The target is a DUF559 domain-containing protein. The site is a mostly helical surface with adjoining loops, where glutamates and arginines sit among a few hydrophobic side chains.

Target sequence: MDRFSRLEGKVRARELRQRATPHEEELWRHLRAGRLMGVKFKRQQPLGFYIADFVALERNLVIELDGSQHAGSEYDAVRDAELTARGFRVLRFWNNEVTENLEGVLTRIAEAFQ

The starting binder is an antibody Fv: VH: QVQLTESGPGLVAPSQSLSITCTVSGFSLSFNAVHWVRQPPGKGLEWLVVILYDGKTSYNSALKSRLSISKDNSKSQVFLKMNSLQTDDTAMYYCARLPSTAYWGQGTTLTVSS VL: DIELTQSPATLSVTPGDSVSLSCRASQSVHDNLHWYQQKSHESPRLLIKYATTLQSGIPSRFSGSGSGTDFTLSINSVETEDFGMYFCQQSFKRPYTFGGGTKLEIK

The two are predicted to dock like this:
Amino acid sequence: MDRFSRLEGKVRARELRQRATPHEEELWRHLRAGRLMGVKFKRQQPLGFYIADFVALERNLVIELDGSQHAGSEYDAVRDAELTARGFRVLRFWNNEVTENLEGVLTRIAEAFQ
Amino acid sequence: QVQLTESGPGLVAPSQSLSITCTVSGFSLSFNAVHWVRQPPGKGLEWLVVILYDGKTSYNSALKSRLSISKDNSKSQVFLKMNSLQTDDTAMYYCARLPSTAYWGQGTTLTVSS
Amino acid sequence: DIELTQSPATLSVTPGDSVSLSCRASQSVHDNLHWYQQKSHESPRLLIKYATTLQSGIPSRFSGSGSGTDFTLSINSVETEDFGMYFCQQSFKRPYTFGGGTKLEIK
């Protein structure tokens, strides 16, 4: 891994937190402060060259929200493979799942704690 | 030893109200959602409603005007109420954790008959 | 509502045969598709969650495939205990909906 990746990730994480989407804010409201089964999440966390939307480090779990116009399924596959190589499991949800099926999103996240 | 157990009236006259209690053990309602599903005799399954860990609810819109759900976390109980019963509300009623761990109650039969 | 269409309605097979059951969604549910078995007078039993993940305690002869709108449950070498009804269910969008079922019966 690049020896400067943490510094680059910190700068990007600060910038991304200033631009969190409404969907990210809604999901964070349920993940923050250990509200889901006592598990601690961080948001916009640098992990190598990538910024994770949400991560539970204790559970090696990354959660990503994608917009419906997202054209980068190949990019996401490369990103997920690199996160998996670092020991993370990646769960992806569409933004509209957060608004239209929050209970399903939270259930799937809680299942992944095992 | 996750267990869900439904209890209800069995037989109810048309136009009356249904009240069914789901008693849970082996998991906490403060962290887990509970769903209600019904199955008319010889027919398929119909999702009714969910109550989330934080008490927020989501109803099947076809039945929303007649349904209400609530819970008591300290008693480990979830309550389903349905008003204005008709004979086509005759069904087996299940509470369940979906799709989290695939735990379903054994169901309780409701017969709506005069 | 997202409609789930299961086919065929009935499969008649001999133990030892391998079978595939189909579920088609009226719109994409991505991988939010689950498979249940239900025997007469019993609660549904989860077999496959999220299209492909085998539920703990389910025999490895069961497998799931597909994504989006087209999904398949496969049973390699059907055993006598496998006869019964099979339902798919989507959890992508409210209301959650179930397919009409496929009956697996002995030939």

All structures and outcomes here are predicted by a model, and none has been measured in a laboratory. Residues are numbered sequentially along each chain, not by an antibody scheme. Each step tests one or more swaps against the best design so far, called the reference.

## Step 1: Three loops

What happens with tyrosine in place of heavy-chain Phe31, valine in place of heavy-chain Ser100 and arginine in place of light-chain Tyr96?

Result: The trio underperforms in silico. The original residues meet target Met37, Glu111 and Asn101, respectively. The variant cannot be placed reliably on the target, and no single swap can be blamed.

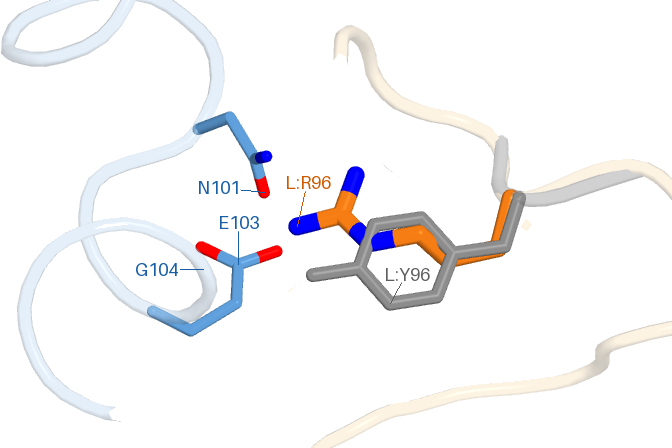
Arginine in place of light-chain Tyr96, overlaid on the reference pose, with the old side chain gray, the new one orange and target Asn101, Glu103 and Gly104 blue. Dashes in these pictures mark polar contacts in a single prediction; the text follows the consensus of the predictions, so the two can differ.

## Step 2: Heavy-chain 100

What about valine in place of heavy-chain Ser100 alone?

Result: The swap is computed to be unfavorable. This CDR-H3 serine rests against target Glu111, and with valine the pose becomes uncertain. A small hydroxyl may suit that acidic neighbor better, at least in the starting design.

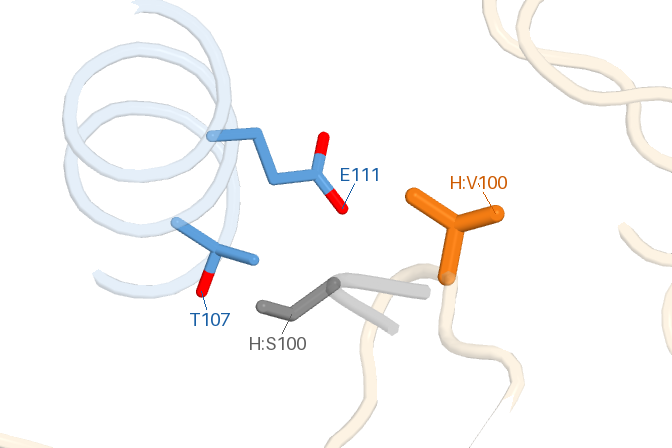
Valine in place of heavy-chain Ser100, overlaid on the reference pose beside target Thr107 and Glu111.

## Step 3: Three aromatics

How does the design fare with asparagine in place of heavy-chain Phe31, tryptophan in place of light-chain Tyr50 and threonine in place of light-chain Phe92?

Result: It comes out behind in the prediction. The original rings lie against target Met37, Arg108 and Glu97, respectively. Reshaping all three may disturb packing, but there is no dependable structure to check.

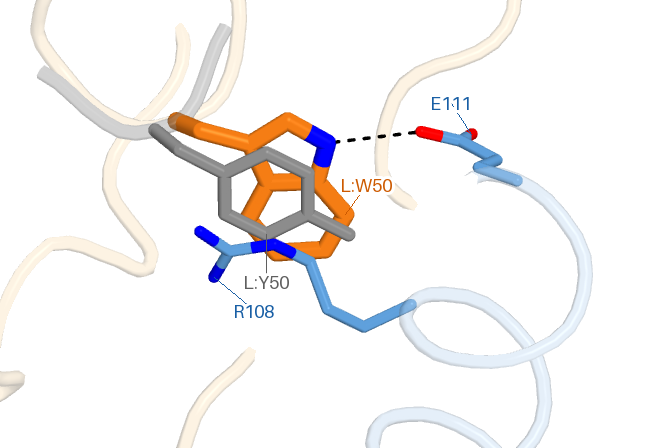
Tryptophan in place of light-chain Tyr50, with target Arg108 and Glu111.

## Step 4: CDR-H1 and CDR-L3

What follows from tyrosine in place of heavy-chain Phe31, arginine in place of light-chain Phe92 and proline in place of light-chain Arg94?

Result: This variant outperforms the start in silico and becomes the reference. Heavy-chain Tyr31 still touches target Met37. Light-chain Arg92 keeps the packing against target Glu97, and forms a salt bridge to target Glu100 and hydrogen bonds to target Asn96 and Asn101.

Light-chain Pro94 settles against target Asn101, giving up the old arginine's bonds to target Glu103 and the Glu100 backbone. Relocating the positive charge may help, though the three swaps share the credit.

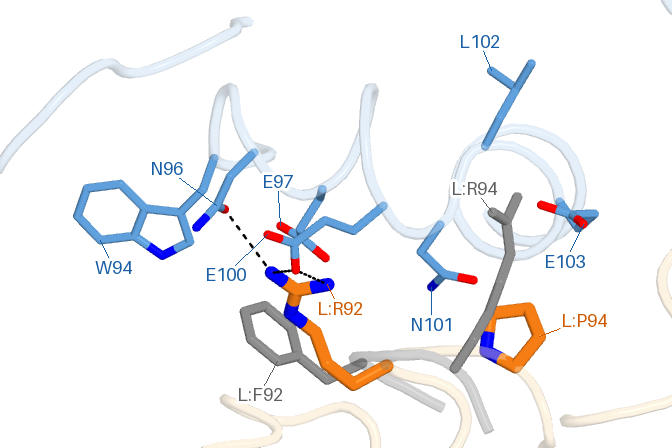
Arginine and proline in place of light-chain Phe92 and Arg94, near target Asn96, Glu97, Glu100, Asn101 and Glu103.

## Step 5: Light-chain 50

What does glutamine in place of light-chain Tyr50 do?

Result: It is expected to hurt badly. The CDR-L2 tyrosine leans on target Arg108 and hydrogen-bonds to target Glu111, whereas glutamine yields no trustworthy pose. Glutamine can also form hydrogen bonds, so the missing ring is a likely cause.

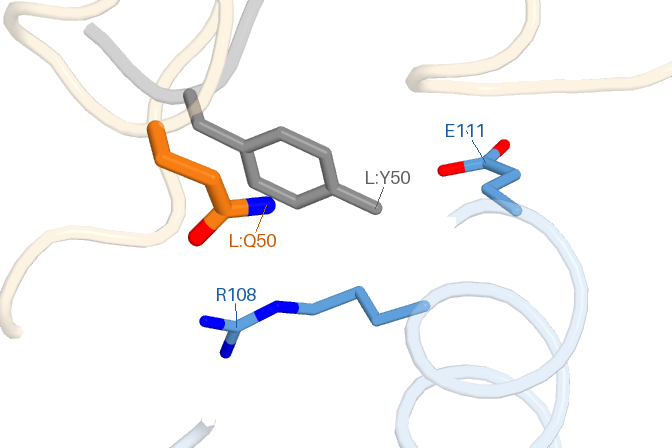
Glutamine in place of light-chain Tyr50, with target Arg108 and Glu111.

## Step 6: Light-chain 96

How does arginine in place of light-chain Tyr96 fare by itself?

Result: The swap is computed to be favorable and is carried forward. Tyrosine's hydrogen bonds to target Asn101 and the Gly104 backbone give way to a salt bridge with target Glu103. Heavy-chain His35 now engages that glutamate too, while light-chain Arg92 loses its bridge to target Glu100.

The new arginine plausibly replaces the charge partner removed in step 4. In step 1, light-chain Arg94 was still present and other swaps came along, which may explain the difference.

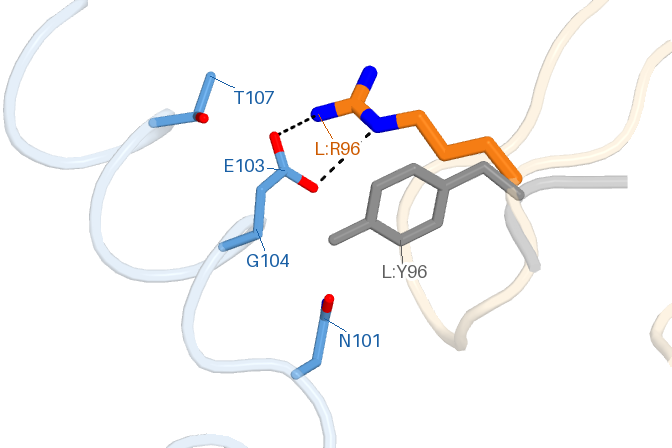
Arginine in place of light-chain Tyr96, among target Asn101, Glu103, Gly104 and Thr107.

## Step 7: Positions 31, 32 and 96

What comes of leucine in place of heavy-chain Tyr31, histidine in place of heavy-chain Asn32 and tyrosine in place of light-chain Arg96?

Result: The combination underperforms in silico. Heavy-chain Tyr31 spans target Arg35, Met37 and Gly38, but leucine reaches only the methionine. The histidine finds no lasting partner, and light-chain Tyr96 offers target Glu103 a hydrogen bond instead of a salt bridge. Either reduced packing or lost charge could matter.

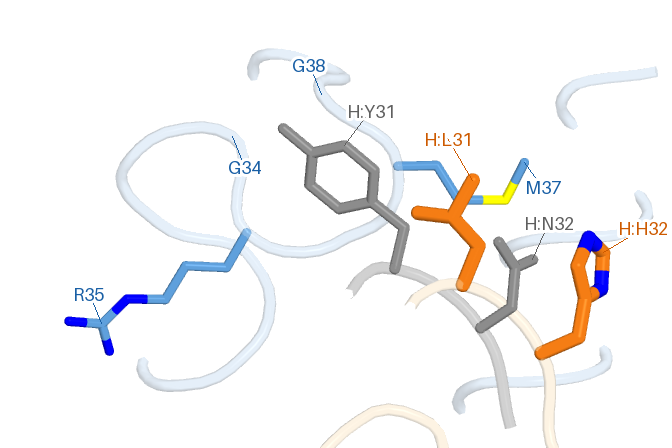
Leucine and histidine in place of heavy-chain Tyr31 and Asn32, beside target Gly34, Arg35, Met37 and Gly38.

## Step 8: Charge at light-chain 92

What is the effect of aspartate in place of light-chain Arg92?

Result: The prediction puts it behind the reference. The backbone hydrogen bond to target Asn101 survives, but arginine's salt bridge, now with target Glu97, is replaced by two neighboring negative charges. Their repulsion probably outweighs the hydrogen bonds gained elsewhere.

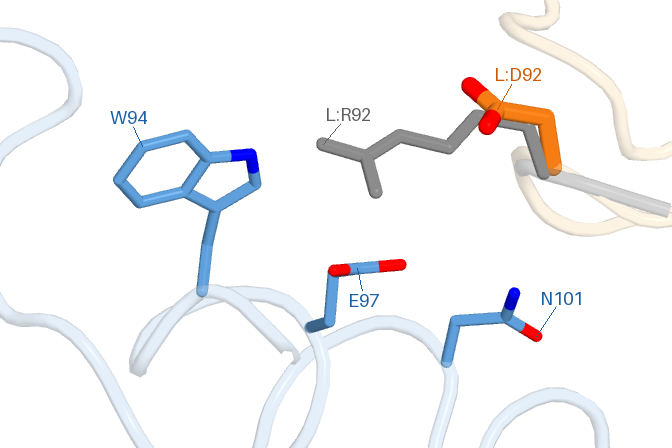
Aspartate in place of light-chain Arg92, with target Trp94, Glu97 and Asn101.

## Step 9: Both CDR3 loops

What about serine in place of heavy-chain Pro99, phenylalanine in place of light-chain Arg92 and tyrosine in place of light-chain Arg96?

Result: Together they are computed to be strongly unfavorable. The salt bridges to target Glu97 and Glu103 disappear. Where proline rested on target Thr107 and Glu111, serine only grazes the latter. The binder also shifts, and heavy-chain Tyr31 loses some packing, so the cost may extend beyond the swapped positions.

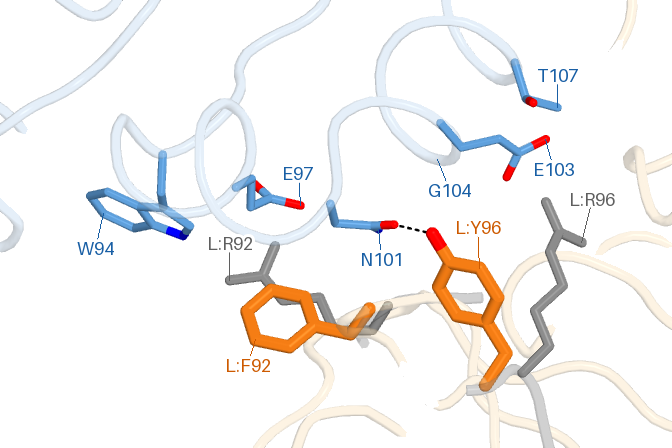
Phenylalanine and tyrosine in place of light-chain Arg92 and Arg96, near target Glu97, Asn101 and Glu103.

## Step 10: A ring at light-chain 92

How does phenylalanine in place of light-chain Arg92 do alone?

Result: It underperforms in silico. The packing against target Glu97 and the backbone bond to target Asn101 remain, but the salt bridge goes. Along with step 8, this suggests that positive charge matters here.

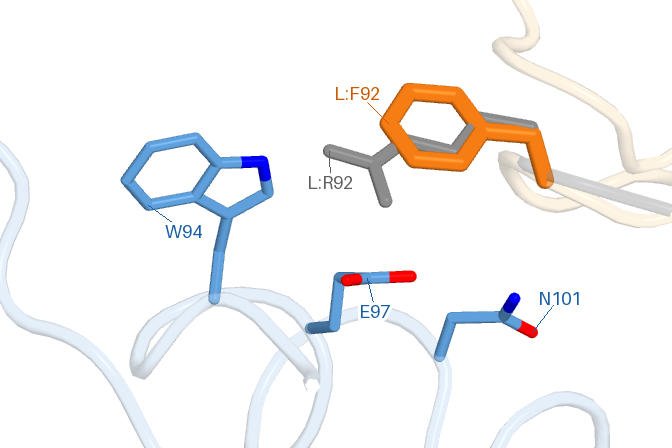
Phenylalanine in place of light-chain Arg92, with target Trp94, Glu97 and Asn101.

## Step 11: Nonpolar side chains

What happens with phenylalanine in place of both heavy-chain Tyr31 and light-chain Arg96, plus alanine in place of light-chain Pro94?

Result: The design comes out far behind in the prediction. The reference residues touch the target's Met37 loop, Glu103 and Asn101, while the variant has no convincing placement. Losing the salt bridge to target Glu103 may contribute.

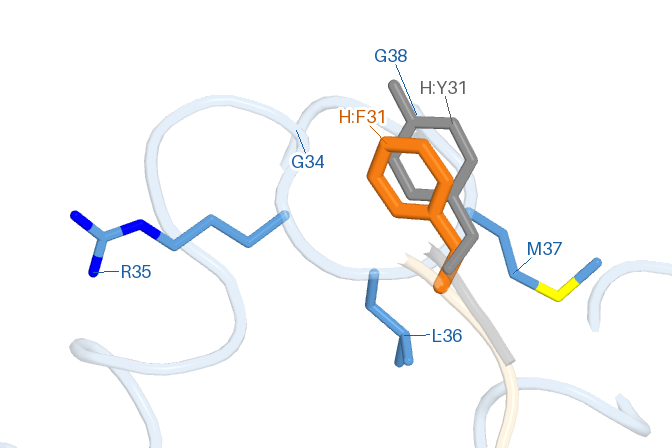
Phenylalanine in place of heavy-chain Tyr31, overlaid on the reference pose along target Gly34 to Gly38.

## Step 12: Heavy-chain 35

What does leucine in place of heavy-chain His35 change?

Result: This swap is expected to hurt. Histidine touches target Glu103 and hydrogen-bonds to it, while leucine makes no consistent contact. That glutamate appears to prefer a polar partner, and extra packing by heavy-chain Pro99 does not make up the difference.

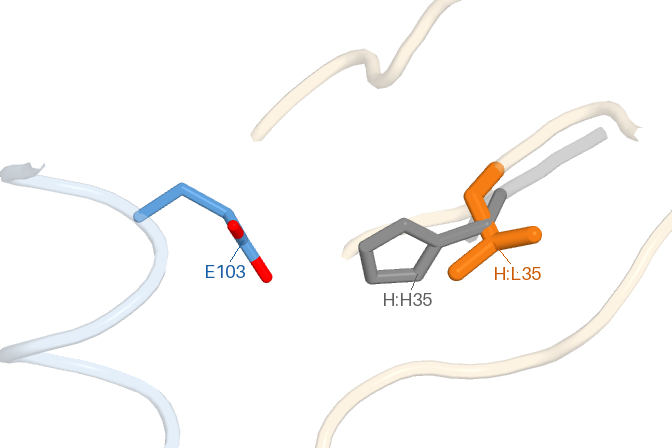
Leucine in place of heavy-chain His35, with target Glu103.

## Step 13: CDR-H2 and CDR-L3

What follows from asparagine in place of heavy-chain Tyr53, isoleucine in place of heavy-chain Asp54 and proline in place of light-chain Ser91?

Result: The variant underperforms by a wide margin in silico. In the reference, the tyrosine hydrogen-bonds to target His30 and lies against target Arg35, the aspartate is peripheral, and the serine's backbone bonds to target Asn101. The new pose is unresolved, so ring loss and backbone strain from proline are only possible explanations.

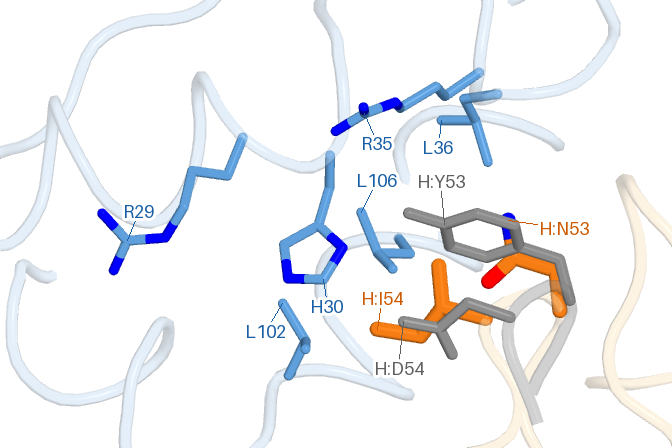
Asparagine and isoleucine in place of heavy-chain Tyr53 and Asp54, overlaid on the reference pose near target His30, Arg35 and Leu106.

## Step 14: Positions 98, 100 and 91

What comes of asparagine in place of heavy-chain Leu98, valine in place of heavy-chain Ser100 and glycine in place of light-chain Ser91?

Result: The set comes out ahead in the prediction and becomes the reference. Asparagine brushes target Thr107 as leucine did, valine now does likewise, and glycine retains the backbone bond to target Asn101. These contacts do not explain the gain. Valine was unfavorable in step 2, so either its effect depends on context or its companions offset it.

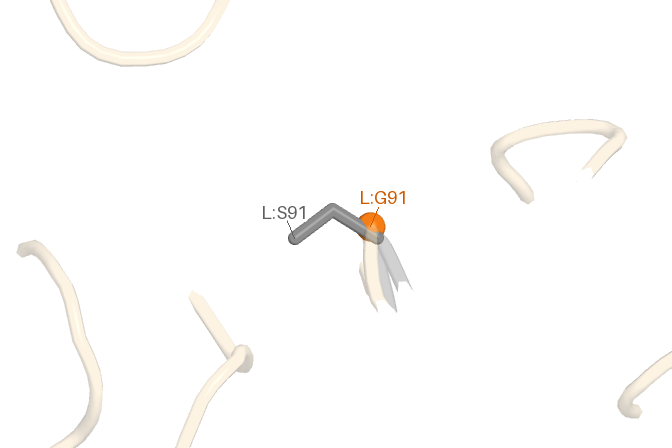
Glycine in place of light-chain Ser91, with no target residue near enough to draw.

## Step 15: Loops and framework

How does the design fare with aspartate in place of heavy-chain Asn32, isoleucine in place of heavy-chain Tyr53 and arginine in place of light-chain Lys49?

Result: These swaps are expected to hurt severely. The asparagine only skims target Met37, but the tyrosine contacts target His30, Arg35 and Leu106, and the framework lysine pairs with target Glu111. No reliable complex emerges for the variant. As in step 13, losing the tyrosine is a suspect, though it is never tested alone.

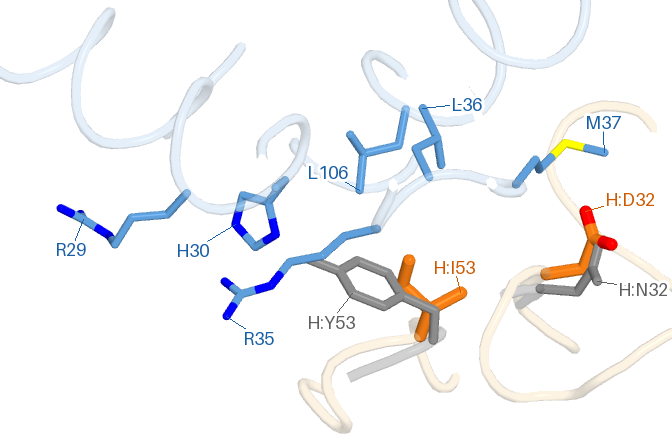
Isoleucine and aspartate in place of heavy-chain Tyr53 and Asn32, overlaid on the reference pose near target His30, Arg35, Met37 and Leu106.

## What the predictions favor

The best design is the one from step 14: VH: QVQLTESGPGLVAPSQSLSITCTVSGFSLSYNAVHWVRQPPGKGLEWLVVILYDGKTSYNSALKSRLSISKDNSKSQVFLKMNSLQTDDTAMYYCARNPVTAYWGQGTTLTVSS VL: DIELTQSPATLSVTPGDSVSLSCRASQSVHDNLHWYQQKSHESPRLLIKYATTLQSGIPSRFSGSGSGTDFTLSINSVETEDFGMYFCQQGRKPPRTFGGGTKLEIK

It carries heavy-chain Tyr31, Asn98 and Val100 with light-chain Gly91, Arg92, Pro94 and Arg96. It far outperforms the start in silico, and its interface is predicted with confidence.

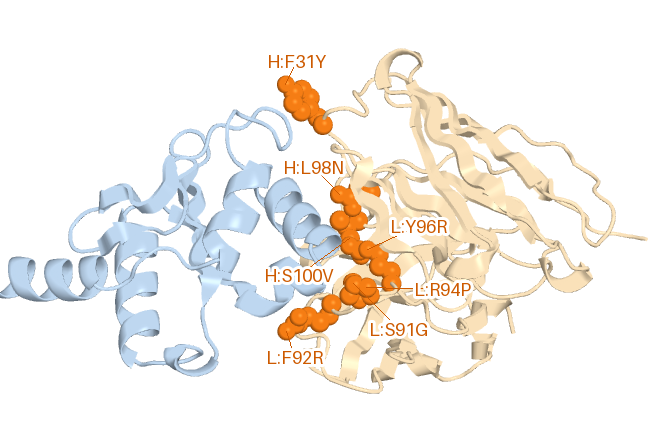
The whole final complex, with the target pale blue, the binder pale orange and side chains that differ from the start as orange spheres.

The predictions favor positive charge facing the target's acidic patch: light-chain Arg92 for target Glu97, and light-chain Arg96 for target Glu103, backed by a hydrogen bond from heavy-chain His35. They also favor light-chain Tyr50 against target Arg108 and Glu111. Single swaps support all four choices.

Less direct evidence favors tyrosines at heavy-chain 31 and 53, covering the target's Met37 loop and His30. The modeled interface also uses light-chain Asp31 and Lys49 as charge partners for target Arg108 and Glu111, and the backbone of light-chain 91 and 92 to hold target Asn101.

The predictions disfavor aspartate or phenylalanine at light-chain 92, leucine at heavy-chain 35 and especially glutamine at light-chain 50. Every combination that removes light-chain Arg96 or heavy-chain Tyr31 or Tyr53 also falls behind, so the computed preference is to keep both the salt bridges and the aromatic packing around them.